The starting design is a 63-residue minibinder that lays two helices against its target, a malvid protein annotated as a 25S rRNA (uridine-N(3))-methyltransferase BMT5-like domain-containing protein. The target sequence may represent just one domain of it.

Target sequence: MLLVGEGDFSFSASLARAFGSATNMIATSLDSRGFLLRNYKKAIANLHELRVRGCIVLHGIDATEIANHSYLGAFKFDRIIYNFPHAGFCSDEPGESQKRRHQLLISLFLKNAKEMIEERGEIHVTHKSNAFFRAWNLEGLAAAVGLRLIREVPFNFTDYPGYRTKYGFGGDKNFNCNPSKTYKFGLFPIMSP

Starting design: MRYELVRPSDLTTDEAMRLVFRLIQRKQDEDDDDDAEELESSADRLRSAYASGSDELVRIRID

A model of the two together, with the target as the first chain:
């Protein structure tokens, strides 16, 4: 599985602890190793744990360009995971221009990831799912690049101990304030009911 | 500096992928430009040989 858009690598680390082994994981961030080492004390511990568990960690990976990456684009993955994609906004209800930049981010990611999944592979996007963010239409963005929504599942931070343990979004108290879902996309629709 | 000989046809797709990405991870950790370049060259050779279905041995830097 390929994880993109990692911040302090706490999600990948929580997943690696749950699996016990991370030899099937490649975890990536846009931020350089040097930036993480300067800015995130917890990133150091998370990166160490990932490497000890056999996870491959790559930096400088742009989630919107992964299909054109000389090494990532050469392989197919069973799962590609992007948790809480961000286009540089911090408000609870961002304005229209921030919405469009965010939708462009997700569209470019989905377009690239589509080229990199196995035939029965899945692309997972975790996103806020309140009424405001449901209007951002992630299913429509995926359909525009030829992906189908397989299912959506609730996302609970308690299922991933250590993932943003402080819930570090500007003093938000916990996951109960911002309901989230993992949206799972694939190349083929689920067989008709 | 150590090298290992690898036959790409003996590798599964997952094994080849992991070996390529471990070389690139080590390149990113490497402070010496010549060593980093050699690690990337090893990754390039392995990726290319695996993609072509080659059964020839590929020399890869392991240290």
């Amino acid at each position: 599985m390929l994880l993109v858009g990692e911040g302090d690598f706490s999600f990948s680390a929580s997943l690696a602890r749950a699996f016990g082994s991370a030899t099937n994981m490649i975890a990536t961030s846009l931020d350089s190793r040097g930036f993480l080492l300067r800015n995130y004390k917890k990133a150091i511990a998370n990166l160490h744990e990932l490497r000890v568990r056999g996870c491959i960690v790559l930096h400088g990976i742009d989630a919107t360009e992964i299909a054109n990456h000389s090494y990532l684009g050469a392989f197919k993955f069973d799962r590609i995971i992007y948790n809480f994609p961000h286009a540089g906004f911090c408000s609870d209800e961002p304005g229209e221009s921030q919405k469009r930049r965010h939708q462009l981010l997700i569209s470019l990611f989905l377009k690239n990831a589509k080229e990199m999944i196995e035939e029965r592979g899945e692309i997972h996007v975790t996103h806020k799912s309140n009424a405001f963010f449901r209007a951002w239409n992630l299913e429509g963005l995926a359909a525009a690049v030829g992906l189908r929504l397989i299912r959506e599942v609730p996302f609970n931070f308690t299922d991933y101990p250590g993932y943003r343990t402080k819930y570090g979004f500007g003093g938000d108290k916990n996951f109960n304030c911002n309901p989230s879902k993992t949206y799972k996309f694939g190349l083929f629709p689920i067989m008709s009911p | 500096m150590r090298y290992e000989l690898v036959r790409p046809s003996d590798l599964t797709t997952d094994e080849a992928m992991r070996l390529v990405f471990r070389l690139i991870q080590r390149k990113q950790d490497e402070d010496d430009d010549d060593d980093a370049e050699e690690l990337e060259s090893s990754a390039d050779r392995l990726r290319s040989a695996y993609a072509s279905g080659s059964d020839e041995l590929v020399r890869i830097r392991i240290d």

The binder's first helix supplies most of the interface. Its M17, V20, F21 and I24 cover a hydrophobic patch formed by target strand residues I26, I56 and L58, helix residues Y71 and L72, and loop residues F75 and F77. Around this patch, binder R18, Q25 and Q28 hydrogen-bond to the target backbone, and binder D29 forms a salt bridge with target R51. The second helix brings A43, D44 and R47 against target Y71.

All structures and all changes in binding described here are computed predictions, with no measurement to confirm them. Each mutant is built on the best design so far and compared with it.

Problem: What does Q25→F do to the starting design?

Solution: Predicted affinity is much lower, so Q25 stays. In the binder's first helix, this glutamine lies against target R51 and I56 and hydrogen-bonds to the backbone of target V57. The mutant has no reliable modelled pose, so its contacts are unknown. Phenylalanine cannot make that side-chain hydrogen bond, and its ring may be too bulky for a site that seems to suit a slender, polar residue.

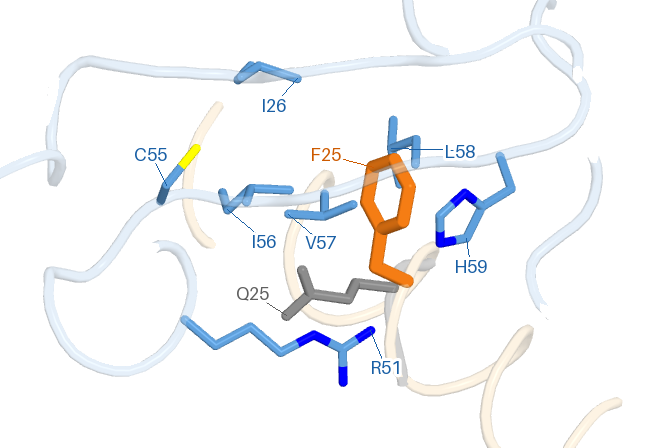
Q25→F is overlaid on the earlier pose near target R51, I56 and V57, with the old side chain in gray, the new one in orange and target residues in blue. Here and below, any dashes link polar atoms that lie close in one sampled model; only those that persist from model to model count as bonds in the text.

Problem: How does M17→K, in the first helix, affect binding?

Solution: The mutant is predicted to bind more tightly and becomes the best design so far. Methionine touches target I26, F75 and F77. Lysine gives up I26, keeps both aromatic contacts and adds a hydrogen bond to the backbone of target K76. The likely advantage is that its carbon chain can lie along the rings while its charged tip reaches a polar partner at the edge of the patch.

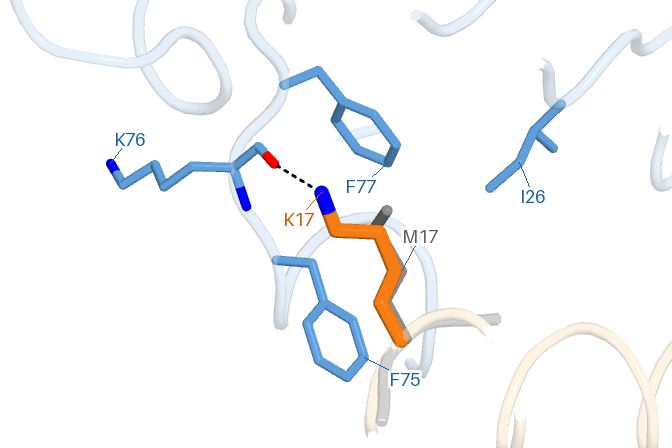
M17→K is shown with target I26, F75, K76 and F77.

Problem: What follows from combining R18→E + F21→H + E40→L?

Solution: The predicted effect is strongly negative, and none of the three is kept. Beforehand, binder R18 rests on target T23 and hydrogen-bonds to its backbone, F21 sits in the middle of the hydrophobic patch, and E40 in the second helix has a backbone hydrogen bond with target Y71. No dependable pose emerges afterward. Reversing the charge at 18 or burying a polar ring at 21 could each be costly, but this mutant cannot separate the three effects.

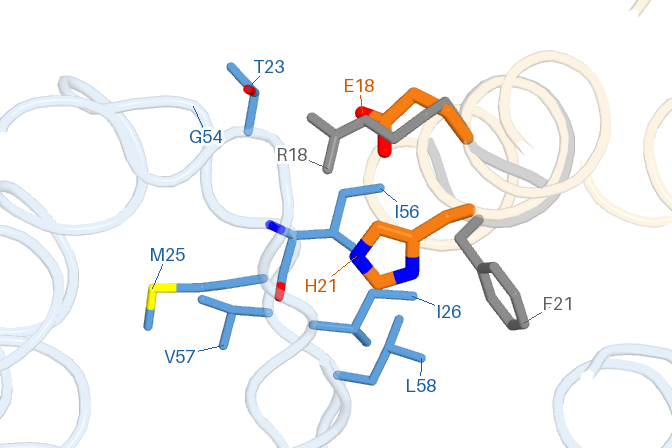
R18→E and F21→H are overlaid on the earlier pose near target T23, I26, I56 and L58.

Problem: How does the pair T13→I + R47→L fare?

Solution: Predicted affinity is higher, and both substitutions are carried forward. Position 13, in the binder's first helix, only grazes target F75 with either side chain. In the second helix, R47 lies against target Y71 and A74 and hydrogen-bonds to the backbone of S70. Leucine gives up that bond but keeps the packing and extends it to F75. A better nonpolar fit is a plausible explanation, although neither substitution is tested alone.

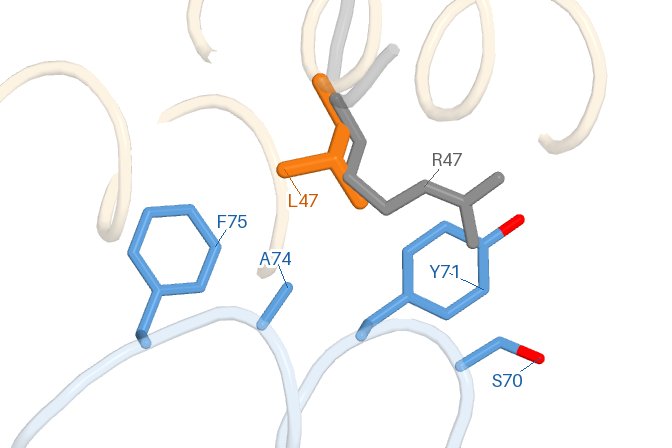
R47→L is shown with target S70, Y71, A74 and F75.

Problem: What is the effect of F21→L on its own?

Solution: This substitution is expected to help, and it joins the best design so far. Leucine retains the phenylalanine's contacts with target I26, I56, Y71 and L72, while letting go of L58 and F75. Its neighbors on the binder gain contacts: K17 with target F77, R18 with I56 and I24 with L58. A smaller hydrophobic side chain may still fill the center of the patch while letting the rest of the helix settle closer.

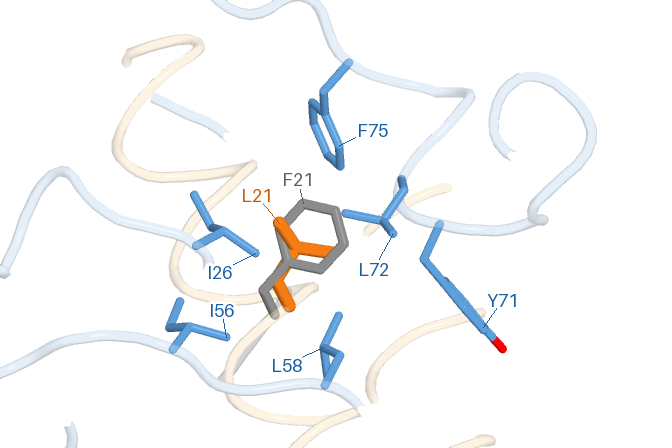
F21→L is shown among target I26, I56, L58, Y71, L72 and F75.

Problem: What happens with L21→V?

Solution: The mutant is predicted to bind more weakly, so leucine remains. Valine still touches target I26, I56 and L72, and it picks up L58, but it no longer reaches Y71. Binder R18 also loses its contact with target I56. Valine is probably too short to span this site, and its branching close to the backbone makes it less comfortable in a helix.

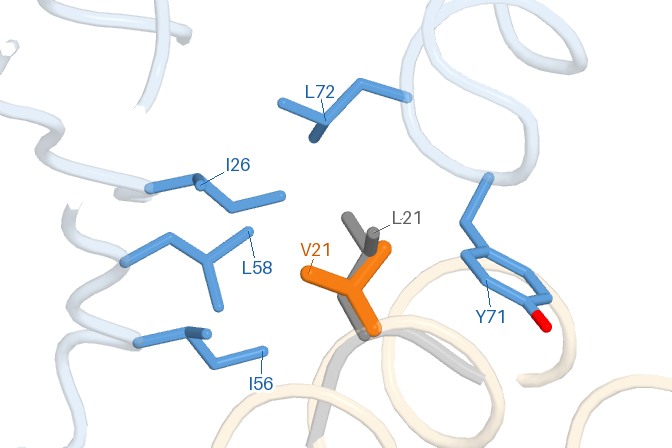
L21→V is shown with target I26, I56, L58, Y71 and L72.

Problem: What do L5→E + V20→I + D63→S do together?

Solution: The predicted effect is positive, and all three are adopted. Positions 5 and 63 lie in the binder's strands and make no lasting contact with the target before or after. In the first helix, isoleucine at 20 sits against target Y71 and F75 just as valine does, while binder L47 loses its contact with F75. The extra carbon might fill the space beside those rings better, but the contacts do not explain the gain, and no single substitution can be credited.

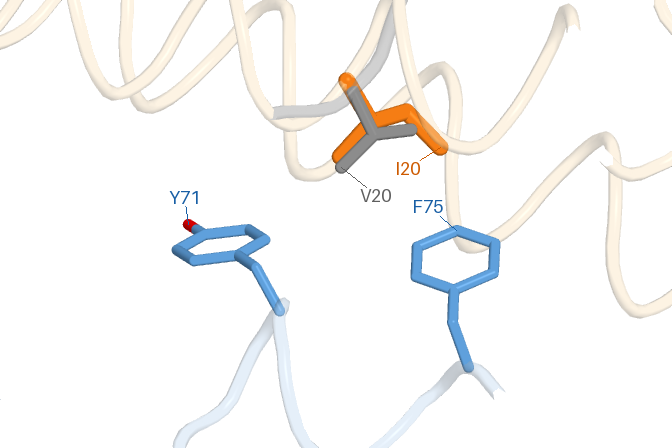
V20→I is shown beside target Y71 and F75.

Problem: How does L21→K change the prediction?

Solution: Binding is predicted to be far weaker, and the substitution is dropped. Leucine is surrounded by target I26, I56, Y71 and L72, whereas the lysine mutant cannot be placed on the target with confidence. The probable cost is burying a charge among hydrophobic side chains. Lysine at binder position 17 has a backbone partner at the rim, which this central site may not offer.

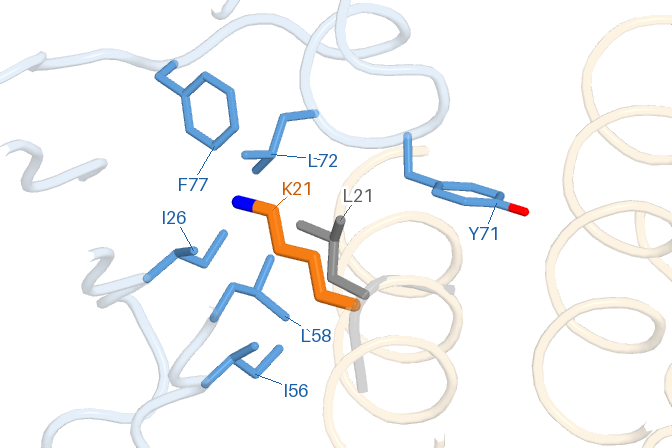
L21→K is overlaid on the earlier pose among target I26, I56, L58, Y71, L72 and F77.

Problem: What does D29→E do in the first helix?

Solution: Predicted affinity is essentially unchanged, and D29 is retained. Both acids form the salt bridge with target R51. With the longer one, binder Q25 loses its packing against R51 and binder Q28 its packing against target L58, at no clear overall cost. The charge pairing appears to tolerate either length.

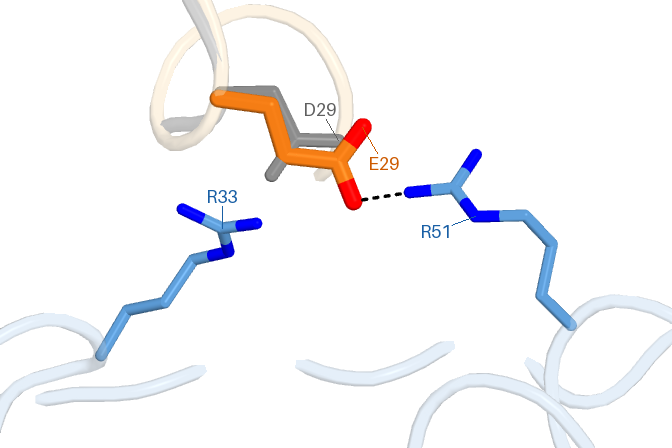
D29→E is shown with target R33 and R51.

Problem: What is the result of K17→H + I20→N + I24→F?

Solution: The combination is expected to hurt badly and is not carried forward. All three positions are in the binder's first helix. K17 lies on target F75 and F77 and bonds to the K76 backbone, I20 covers target Y71 and F75, and I24 covers target L58 and Y71. The mutant yields no trustworthy pose. Histidine may fall short of the backbone, asparagine puts a polar group against aromatic rings, and phenylalanine may crowd its site, but their separate contributions are unknown.

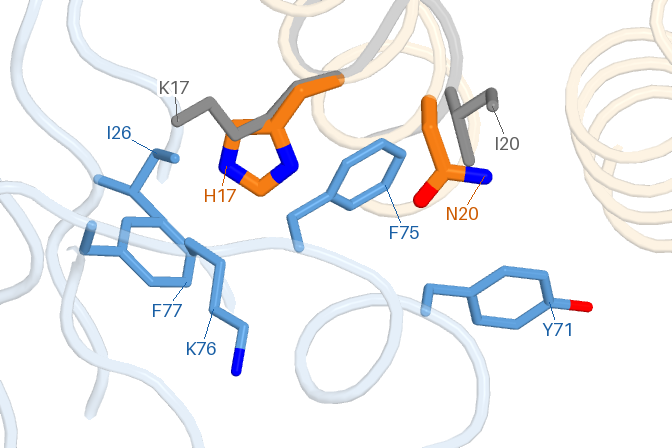
K17→H and I20→N are overlaid on the earlier pose near target Y71, F75, K76 and F77.

Problem: How does the design respond to E40→Q?

Solution: The predicted effect is neutral, so E40 stays. This residue in the binder's second helix now only brushes target Y71, and glutamine does the same. With so little contact, the charge probably has little bearing on the interface.

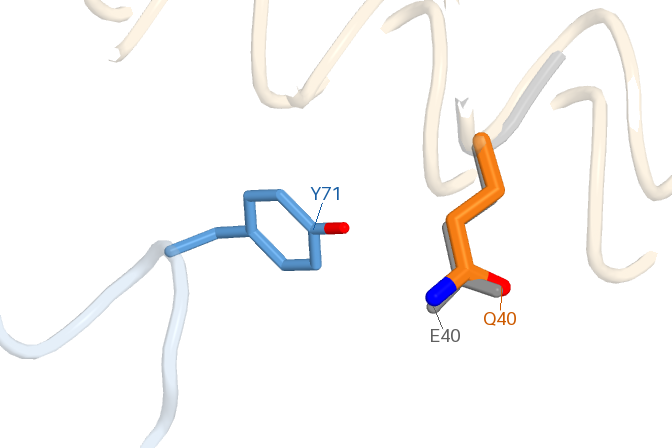
E40→Q is shown next to target Y71.

Problem: What comes of R22→G?

Solution: The mutant is predicted to bind about as well as the best design so far, which keeps its arginine. R22, in the first helix, rests on target I56 and hydrogen-bonds to the backbone of target G54. Glycine loses the bond and hardly meets I56. The contacts alone would suggest a penalty, so these peripheral interactions may be worth little, perhaps because water competes for them.

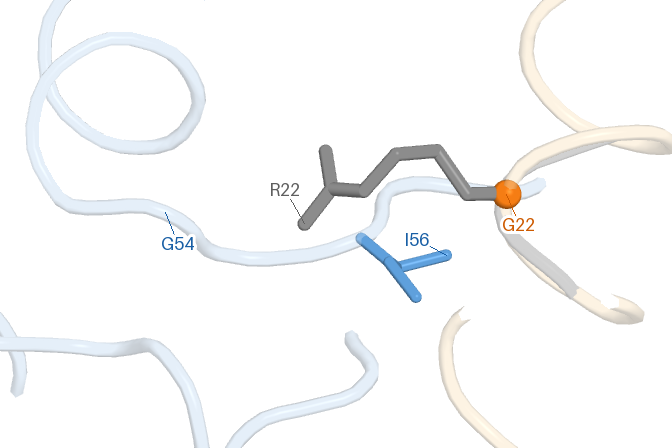
R22→G is shown with target G54 and I56.

Problem: Where does L21→Y leave the design?

Solution: Predicted affinity falls sharply, and leucine stays in place. Tyrosine keeps the contacts with target I26, I56, Y71 and L72, adds F75 and F77, and hydrogen-bonds to the backbone of Y71. Binder L47 also regains target F75. These added contacts do not account for the loss. Since leucine also outperforms phenylalanine, an aromatic ring may be too large here, and burying a hydroxyl could add to the cost.

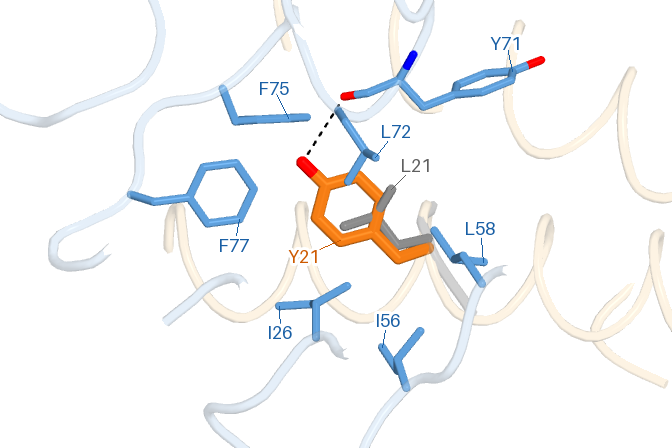
L21→Y is shown among target I26, I56, L58, Y71, L72, F75 and F77.

Problem: What difference does R18→K make?

Solution: There is little change in predicted affinity, and R18 is kept. In the binder's first helix, arginine hydrogen-bonds to the backbones of target T23 and G54 and lies against T23 and I56. Lysine preserves the T23 bond and the I56 contact, gives up the rest and gains a hydrogen bond to target N24. Either long, positively charged side chain seems able to find partners among these loops.

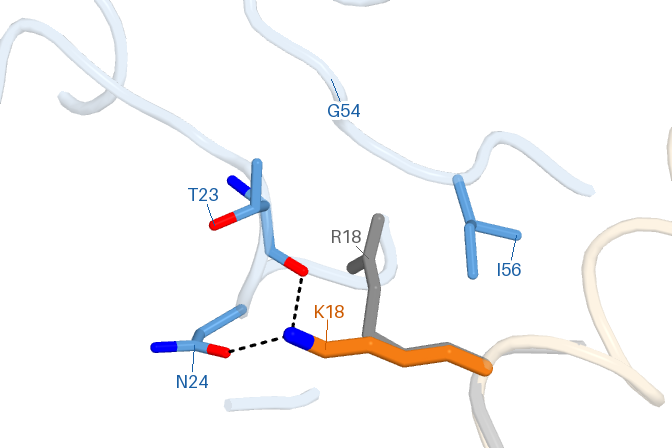
R18→K is shown with target T23, N24, G54 and I56.

Problem: How does L47→Y, in the second helix, turn out?

Solution: The predicted effect is strongly negative, so L47 remains. Both side chains touch target A74, but in the mutant, binder D44 no longer packs against target Y71. The rigid ring may disturb how the second helix sits, which the more flexible arginine and smaller leucine avoid. The small change in contacts leaves the size of the drop unexplained.

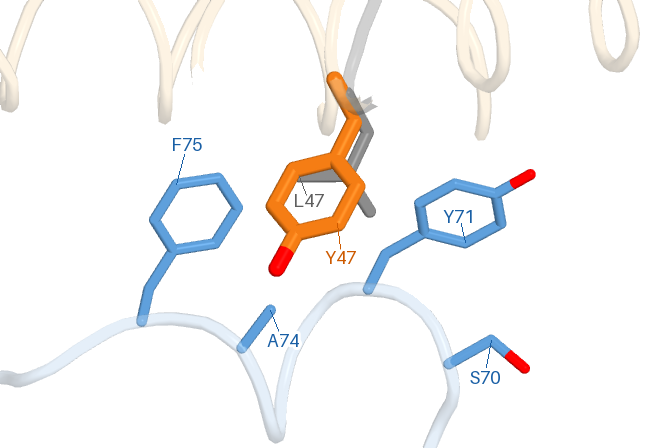
L47→Y is shown with target S70, Y71, A74 and F75.

The best design overall carries L5→E + T13→I + M17→K + V20→I + F21→L + R47→L + D63→S. It is predicted to bind much more tightly than the starting design, and its interface is modelled with confidence.

Final design: MRYEEVRPSDLTIDEAKRLILRLIQRKQDEDDDDDAEELESSADRLLSAYASGSDELVRIRIS

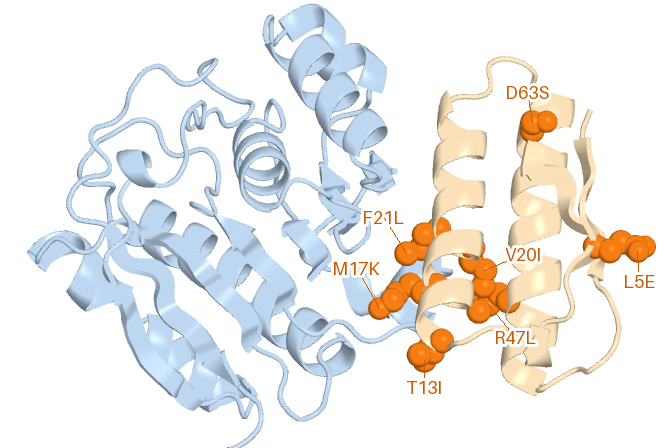
The whole final complex is shown with the target in pale blue, the binder in pale orange and the side chains that differ from the start as orange spheres.

For this target, the predictions favor a helix that covers the hydrophobic patch with medium-sized aliphatic side chains. The clearest preference is for leucine at binder position 21, against target I26, I56, Y71 and L72. Valine and phenylalanine do less well there, and lysine and tyrosine do far worse. Binder I20 and I24 extend the cover over target L58, Y71 and F75, with I13 touching F75. From the second helix, A43 and D44 meet target Y71 and L47 meets A74. I13, I20 and L47 arrive in combined mutants, so their individual value is uncertain.

At the rim, the predictions favor long polar side chains that reach the target backbone: lysine at binder position 17 for target K76, arginine or lysine at 18 for T23, and glutamine at 25 for V57. Binder Q28 makes a similar bond to target H59 but is never varied. Either acid at 29 pairs with target R51, while positions 22 and 40 tolerate the substitutions tried. The changes to avoid are a buried charge at 21 and aromatic rings at 21, 25 or 47, even where a larger side chain makes more contacts.